# Reading a glyoxalase interface through minibinder variants

Let's begin with a proline. It sat in a strand of our target, a glyoxalase from Actinomycetes, with the first helix of an 83-residue minibinder lying across its ring. The binder's second helix rested against a target helix and reached an acidic loop.

Here is the target: MSILPGPIRQIGYIVSDLDAALAPWIDLGVGPFFVMRGIPIRASYRGKPCEVTISMALANSGEMQIELIQQEDDTPSIYTEFMAADGPGYHQLAYWTEDFDTTMAAVREAGWDVVWLGDEDVGTRFAYVEPPNAPATVIEIMENNEITSGMGKFVRDAAVDWDGQDPIRVLGG

And here is the starting binder: SREEPFKLRLLGFLERMERFLGRRLRETIARGELDAEKREAFGLILTGYAKAVARRRDDESPAVRAKARRIHGKLQELIALLD

Predicted starting complex, target first:
């Protein structure tokens, strides 16, 4: 009967300066971080079309993935909304679904607000949703396809017995 | 159209992912480290990105079509290295 598919797989943070945000996590022993820049995202933002460019960084702490997100442009979005209201910090708990359409249908039937629905341009879909009786809780529903699974394994495996070297790995660089 | 600039930026990102994955895969092969787990991970990632690029191979824009076909071809070459 659970709408949420499986365990929490990721904790997401919105930050104002990705490079500056990495150092505290690395100092705590979380790494290596894989950094992707210039990611074009199209989404429905509270029912309106929105296009942003983001950078993100991923690292695993055991089975939990840490995600840092910086919006690169000034377009009003769910990310700028969060920054204006709360400043940089913790934003979402992410669940990976094997069936995105079915999960989203259940979310909508339960009356959860779908505040951000990304499209499939980069090969995966994701949404930020808000349950009506759990304020201050943002849930991310992420499509678990080949890219999500493969990248997740790549990032998790790099963290196993990591020796602290090469802590920041920029993809496409 | 207005869609072409976005599509070209998107393909630019996907090309950077292709370059990274190619470099890492060739390094892994050269070091003799391509075990079953790494083969599975590369296979998943490369296939996923090949599908994402493939959606643009018949785009109305000639520039988008040409770039998508080139990137897709490179991704297929990398997938072939897993065999």
């Amino acid at each position: 009967m659970s709408i949420l598919p499986g365990p929490i797989r990721q904790i997401g943070y919105i930050v104002s300066d990705l490079d500056a945000a990495l150092a505290p996590w690395i100092d705590l022993g979380v790494g290596p971080f894989f950094v992707m820049r210039g990611i074009p995202i199209r989404a429905s933002y509270r029912g309106k079309p929105c296009e942003v460019t983001i950078s993100m960084a991923l690292a695993n702490s055991g089975e939990m993935q840490i995600e840092l997100i910086q919006q690169e442009d000034d377009t009003p979005s769910i990310y700028t909304e969060f920054m204006a209201a709360d400043g940089p910090g913790y934003h979402q708990l992410a669940y990976w679904t094997e069936d995105f359409d079915t999960t989203m249908a259940a979310v909508r039937e339960a009356g959860w607000d779908v505040v951000w629905l990304g499209d499939e341009d980069v090969g995966t879909r994701f949404a930020y949703v808000e349950p009506p009786n759990a304020p201050a809780t943002v849930i991310e529903i992420m499509e678990n396809n080949e890219i999500t699974s493969g990248m997740g394994k790549f990032v998790r495996d790099a963290a196993v017995d990591w020796d602290g070297q090469d802590p920041i790995r920029v993809l496409g660089g | 159209s207005r869609e072409e600039p976005f599509k070209l930026r998107l393909l630019g990102f996907l090309e950077r992912m292709e370059r990274f994955l190619g470099r890492r895969l060739r390094e892994t092969i050269a070091r003799g480290e391509l075990d079953a787990e790494k083969r599975e991970a590369f296979g998943l990632i490369l296939t996923g990105y090949a599908k994402a690029v493939a959606r643009r191979r018949d785009d109305e824009s000639p520039a988008v079509r040409a770039k998508a076909r080139r990137i897709h071809g490179k991704l297929q070459e990398l997938i072939a290295l897993l065999d």

Every structure and outcome here came from computation, with no assay behind it. Each variant was built on the current lead, initially the starting binder, and judged against it.

## R9→G

R9→G was predicted to reduce affinity. On the binder's first helix, R9 had formed a salt bridge with target E51 and a hydrogen bond with T53. Glycine merely grazed our proline, target P40, and binder F6 lost contact with E51. A long polar side chain apparently suited these strands, and R9 stayed.

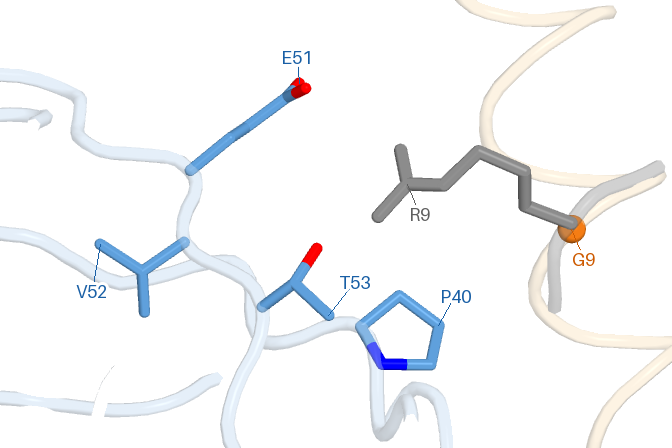
Here is R9→G near target P40, E51, V52 and T53, with the old side chain gray, the new one orange and target residues blue. These views use one predicted model apiece and draw its polar contacts as dashes; the text counts only contacts that most of the models share.

## Y49→H

What Y49→H did was sharply reduce predicted binding. On the second helix, tyrosine had leaned against target I147; with histidine, the binder could not be reliably placed. Perhaps the smaller, more polar ring made a poor partner for isoleucine. Y49 was retained.

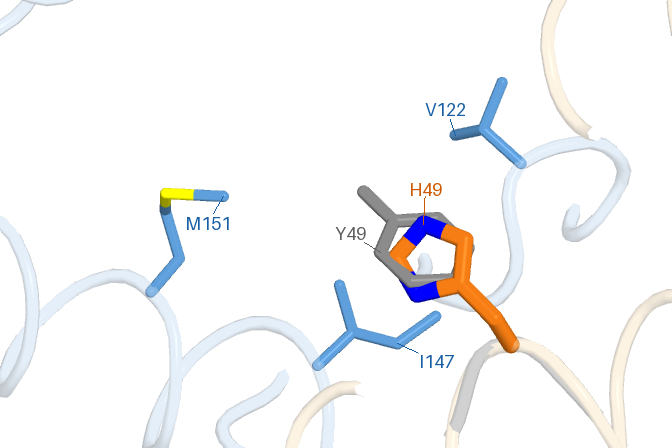
Y49→H appears with target V122, I147 and M151.

## L10→K + R56→Y

With L10→K + R56→Y, modelled binding held steady. Lysine kept leucine's contacts with target P40, D121 and V122, plausibly through its hydrocarbon stem. On the second helix, tyrosine traded a salt bridge to target D121 for a hydrogen bond and packing. Neither replacement was carried forward.

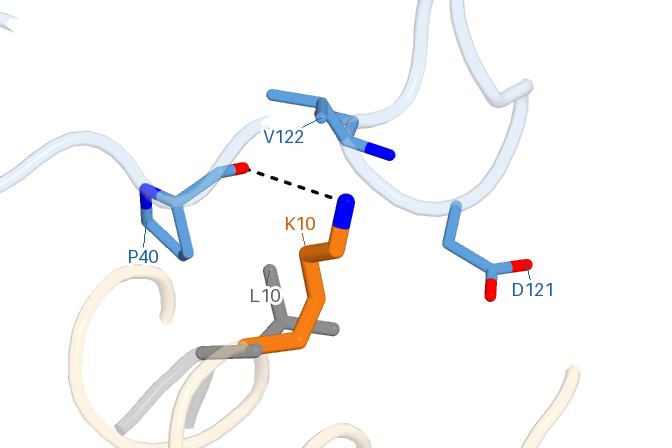
L10→K is shown among target P40, D121 and V122.

## R9→H + F20→T + R55→L + R56→Y

By the model's reckoning, R9→H + F20→T + R55→L + R56→Y made a far weaker binder, and it was dropped. Besides replacing R9, it removed the ring resting on target F154 and L171 and the arginines paired with target E120 and D121. No dependable structure emerged, and we cannot divide the blame.

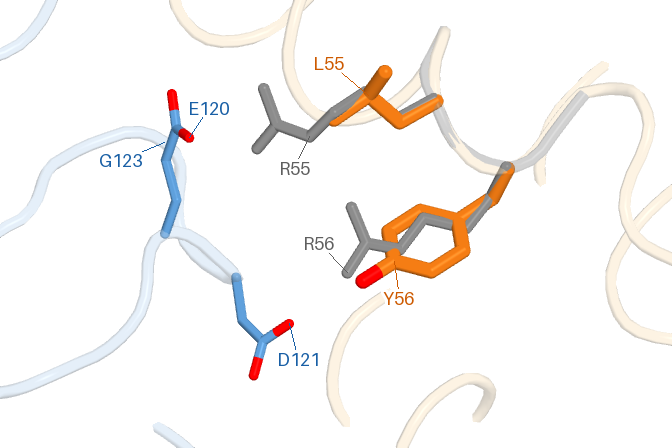
R55→L + R56→Y is laid onto the earlier pose, beside target E120, D121 and G123.

## L10→V

For L10→V, predicted affinity rose. Valine kept target P40 and D121 but let go of V122, while binder L44 picked up target S149. A compact side chain may have let the helices settle better, though the contacts alone did not explain the gain. This became the current lead.

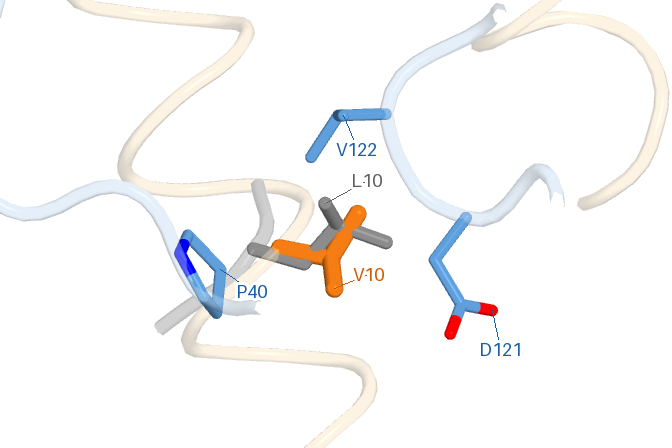
L10→V appears against target P40, D121 and V122.

## F6→L + E37→A + L44→Q + Y49→A

The computed consequence of F6→L + E37→A + L44→Q + Y49→A was a large loss of binding. Binder F6 had touched target P40, R42, E51 and D121. Along the target helix, binder E37 had sat near D157, L44 against E146, S149 and G150, and Y49 against I147. Lost hydrophobic surface was a plausible cause, but the new arrangement was too uncertain to read. The current lead stood.

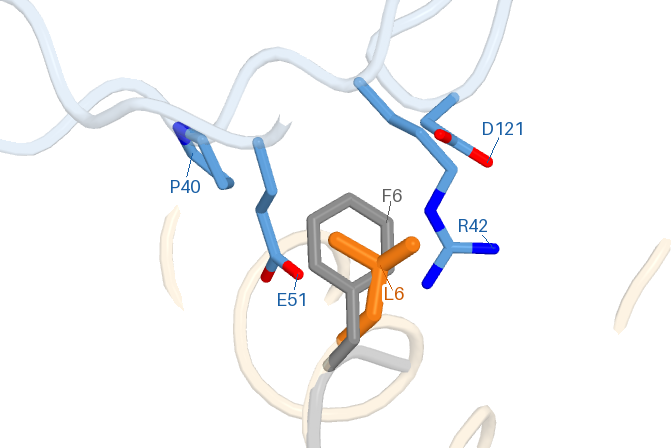
F6→L is overlaid on the earlier pose, with target P40, R42, E51 and D121.

## R9→V

R9→V was predicted to reduce affinity greatly and was discarded. Arginine had reached target P40, E51 and T53, whereas valine yielded no trustworthy placement. Valine is short and its side chain cannot hydrogen-bond, which may account for the loss.

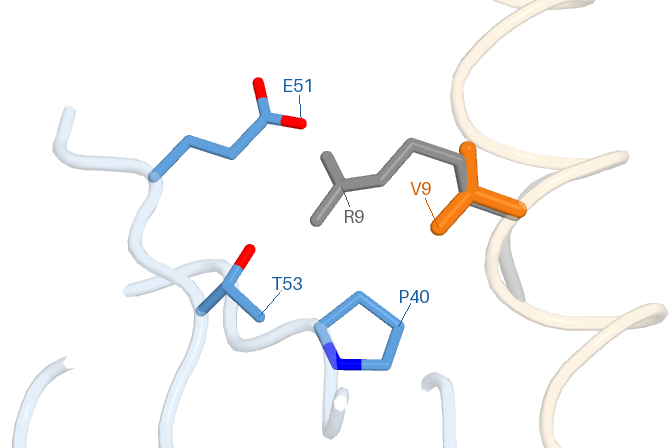
R9→V is superimposed on the earlier pose, near target P40, E51 and T53.

## V10→I + F13→M

What V10→I + F13→M did was weaken modelled binding. Isoleucine kept valine's partners, target P40 and D121. Methionine held target P40 and V122 but exchanged I39 for M36. Either added bulk or the missing flat ring could have been responsible, and neither replacement was kept.

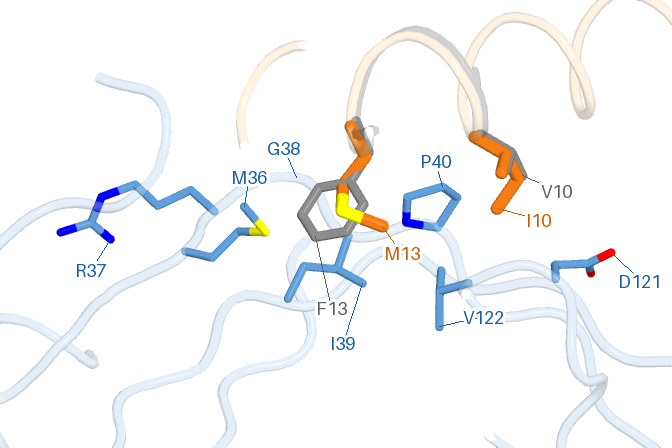
V10→I + F13→M is shown with target residues including M36, I39, P40, D121 and V122.

## R16→E

With R16→E, binding held steady in the prediction. This first-helix arginine had hydrogen-bonded to the backbone of target R37 and G38. Glutamate instead met target G172 and bonded to the backbone of G173. One loop seemingly substituted for the other, and the current lead was unchanged.

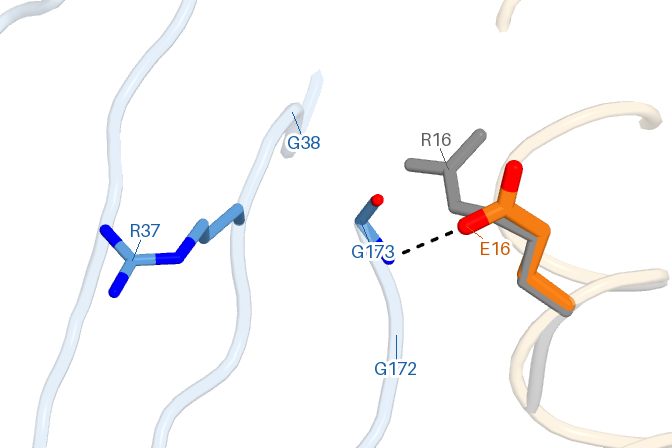
R16→E appears with target R37, G38, G172 and G173.

## R16→S + E37→S

The model reckoned R16→S + E37→S a stronger binder, and it became the current lead. Binder S16 left target R37 and G38 for G172 and G173, bonding to the latter's backbone. Binder S37 hydrogen-bonded to target K153 and D157, where glutamate had put like charges together. Relieving that repulsion may have helped, though neither serine was tested alone. Binder F20 and A41 also gained packing.

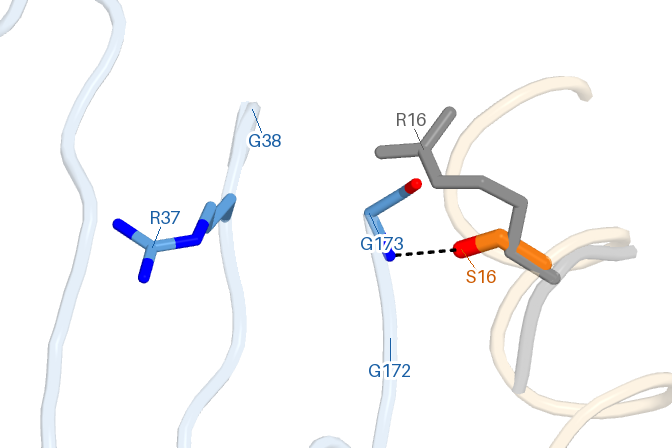
R16→S is shown beside target R37, G38, G172 and G173.

## F6→Y + R24→L + A41→M + I45→L

For F6→Y + R24→L + A41→M + I45→L, expected affinity rose. Tyrosine gave up target P40 but added a hydrogen bond to D121. Binder L24 traded arginine's backbone bond with target V170 for contact with F154. Binder M41 offered target K153 and F154 a larger side chain, while L45 kept target G150 and M151 and shifted from F154 to I147.

Better nonpolar coverage of the target helix plausibly contributed, but the credit belonged to the group, and all four entered the current lead.

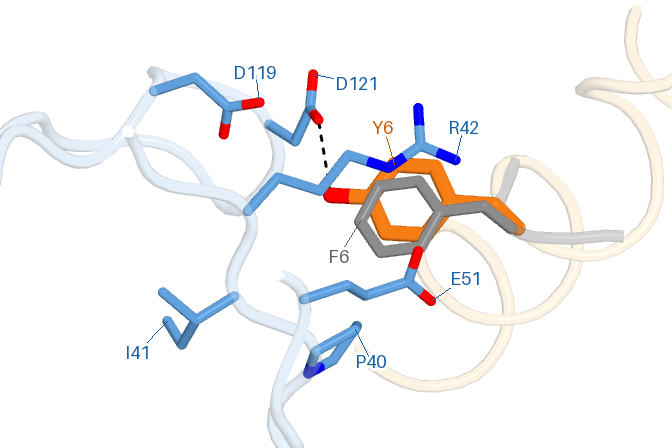
F6→Y appears among target residues including P40, R42, E51 and D121.

## F20→W

F20→W made no appreciable difference to computed binding. Tryptophan kept target F154 and L171 and added M151, while binder S16 lost its bond to target G173. The larger ring brought no evident advantage and was not adopted.

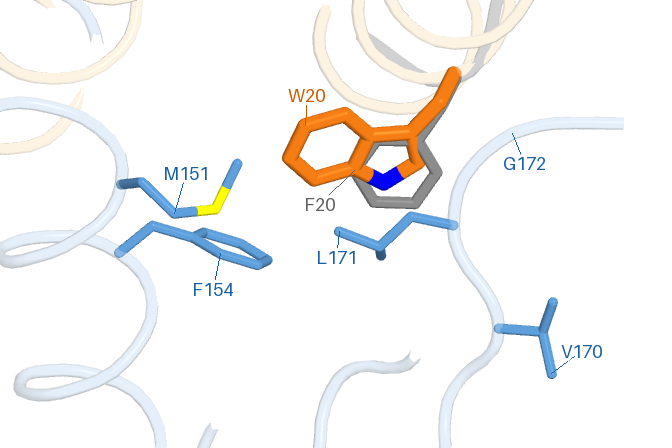
F20→W is shown with target M151, F154, V170, L171 and G172.

## F20→V

F20→V was predicted to preserve affinity. Valine retained target L171 but lost F154, and binder S16 regained packing against target G173. An aromatic ring seemed dispensable here, perhaps because binder L24 and M41 also covered target F154. Still, F20 stayed.

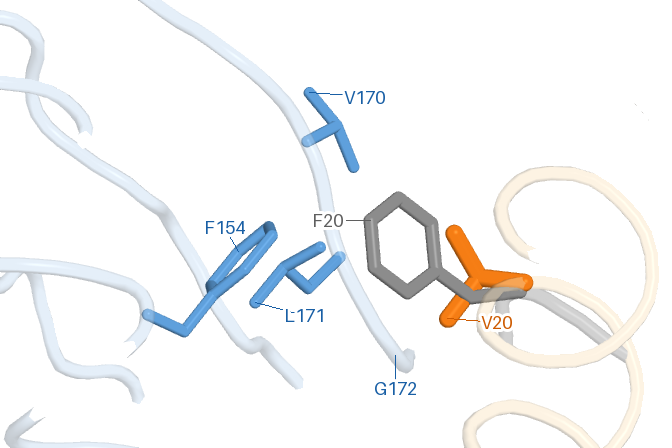
F20→V appears near target F154, V170, L171 and G172.

## R9→E + M41→F + Y49→R + K51→L

What R9→E + M41→F + Y49→R + K51→L did was severely cut predicted binding, leaving no credible pose. In the old geometry, it would have put an acid near target E51, a rigid ring against K153 and F154, and a charge beside I147, while removing binder K51's salt bridge to target E146. Any of these could have hurt, and none was kept.

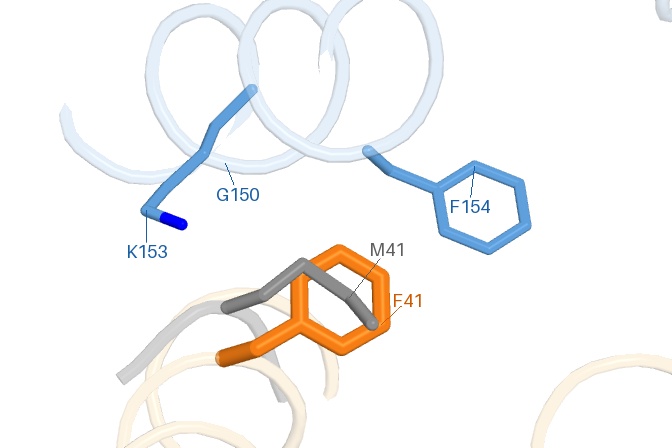
M41→F is laid onto the earlier pose, against target G150, K153 and F154.

## Y6→E + R55→K

With Y6→E + R55→K, modelled binding stayed level. Glutamate surrendered tyrosine's contacts and sat near negatively charged target E51, while binder E3 and R9 lost their salt bridges. Lysine paired with target E120 rather than D121, and binder R56 engaged target D121 more fully. That may have compensated, but the contacts did not clearly explain the tie. The current lead remained.

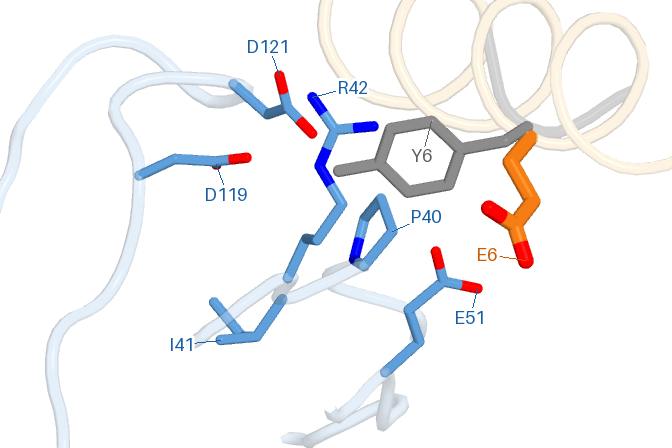
Y6→E is shown with target residues including P40, R42, E51 and D121.

## Y49→N

By the model's reckoning, Y49→N gave a weaker binder and was set aside. Asparagine only brushed target I147, where tyrosine had rested, and binder L45 lost I147 too. Binder S16 lost its bond to target G173, and M17 its contact with target M36. As with histidine, a smaller polar residue seemed to cover this patch poorly.

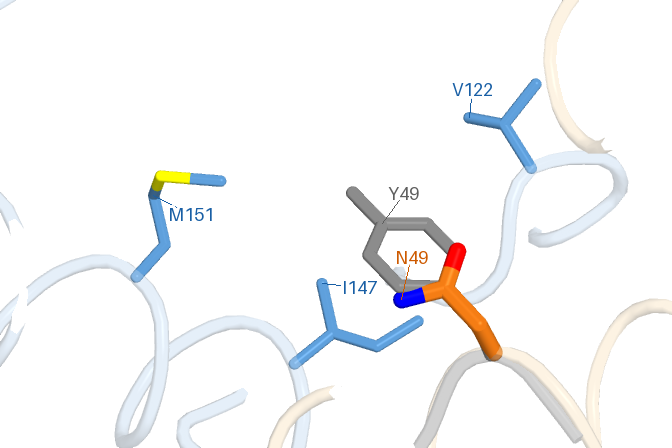
Y49→N appears beside target V122, I147 and M151.

## What this target wanted

The best design carried F6→Y + L10→V + R16→S + R24→L + E37→S + A41→M + I45→L. It was predicted to bind far better than the start, with a confidently modelled interface.

Here is its sequence: SREEPYKLRVLGFLESMERFLGRLLRETIARGELDASKREMFGLLLTGYAKAVARRRDDESPAVRAKARRIHGKLQELIALLD

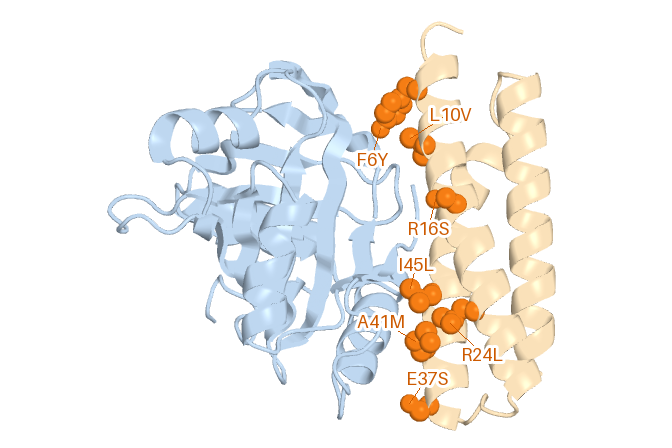
The whole final complex shows the target in pale blue and the binder in pale orange, with side chains that differ from the start as orange spheres.

On the binder's first helix, the predictions favored arginine at 9, facing target E51 and T53, although its salt bridge alone did not seem essential. Around target P40, they favored compact valine at 10, alongside phenylalanine at 13. Binder position 20 accepted both smaller and larger hydrophobic side chains.

On the second helix, they favored tyrosine at 49 against target I147. With support only from grouped replacements, they also favored serines at binder 16 and 37, tyrosine at 6, and nonpolar residues at 24, 41 and 45 along the target helix.

The clearest things to avoid, by these predictions, were glycine or valine at binder position 9 and smaller polar substitutes for its tyrosine at 49.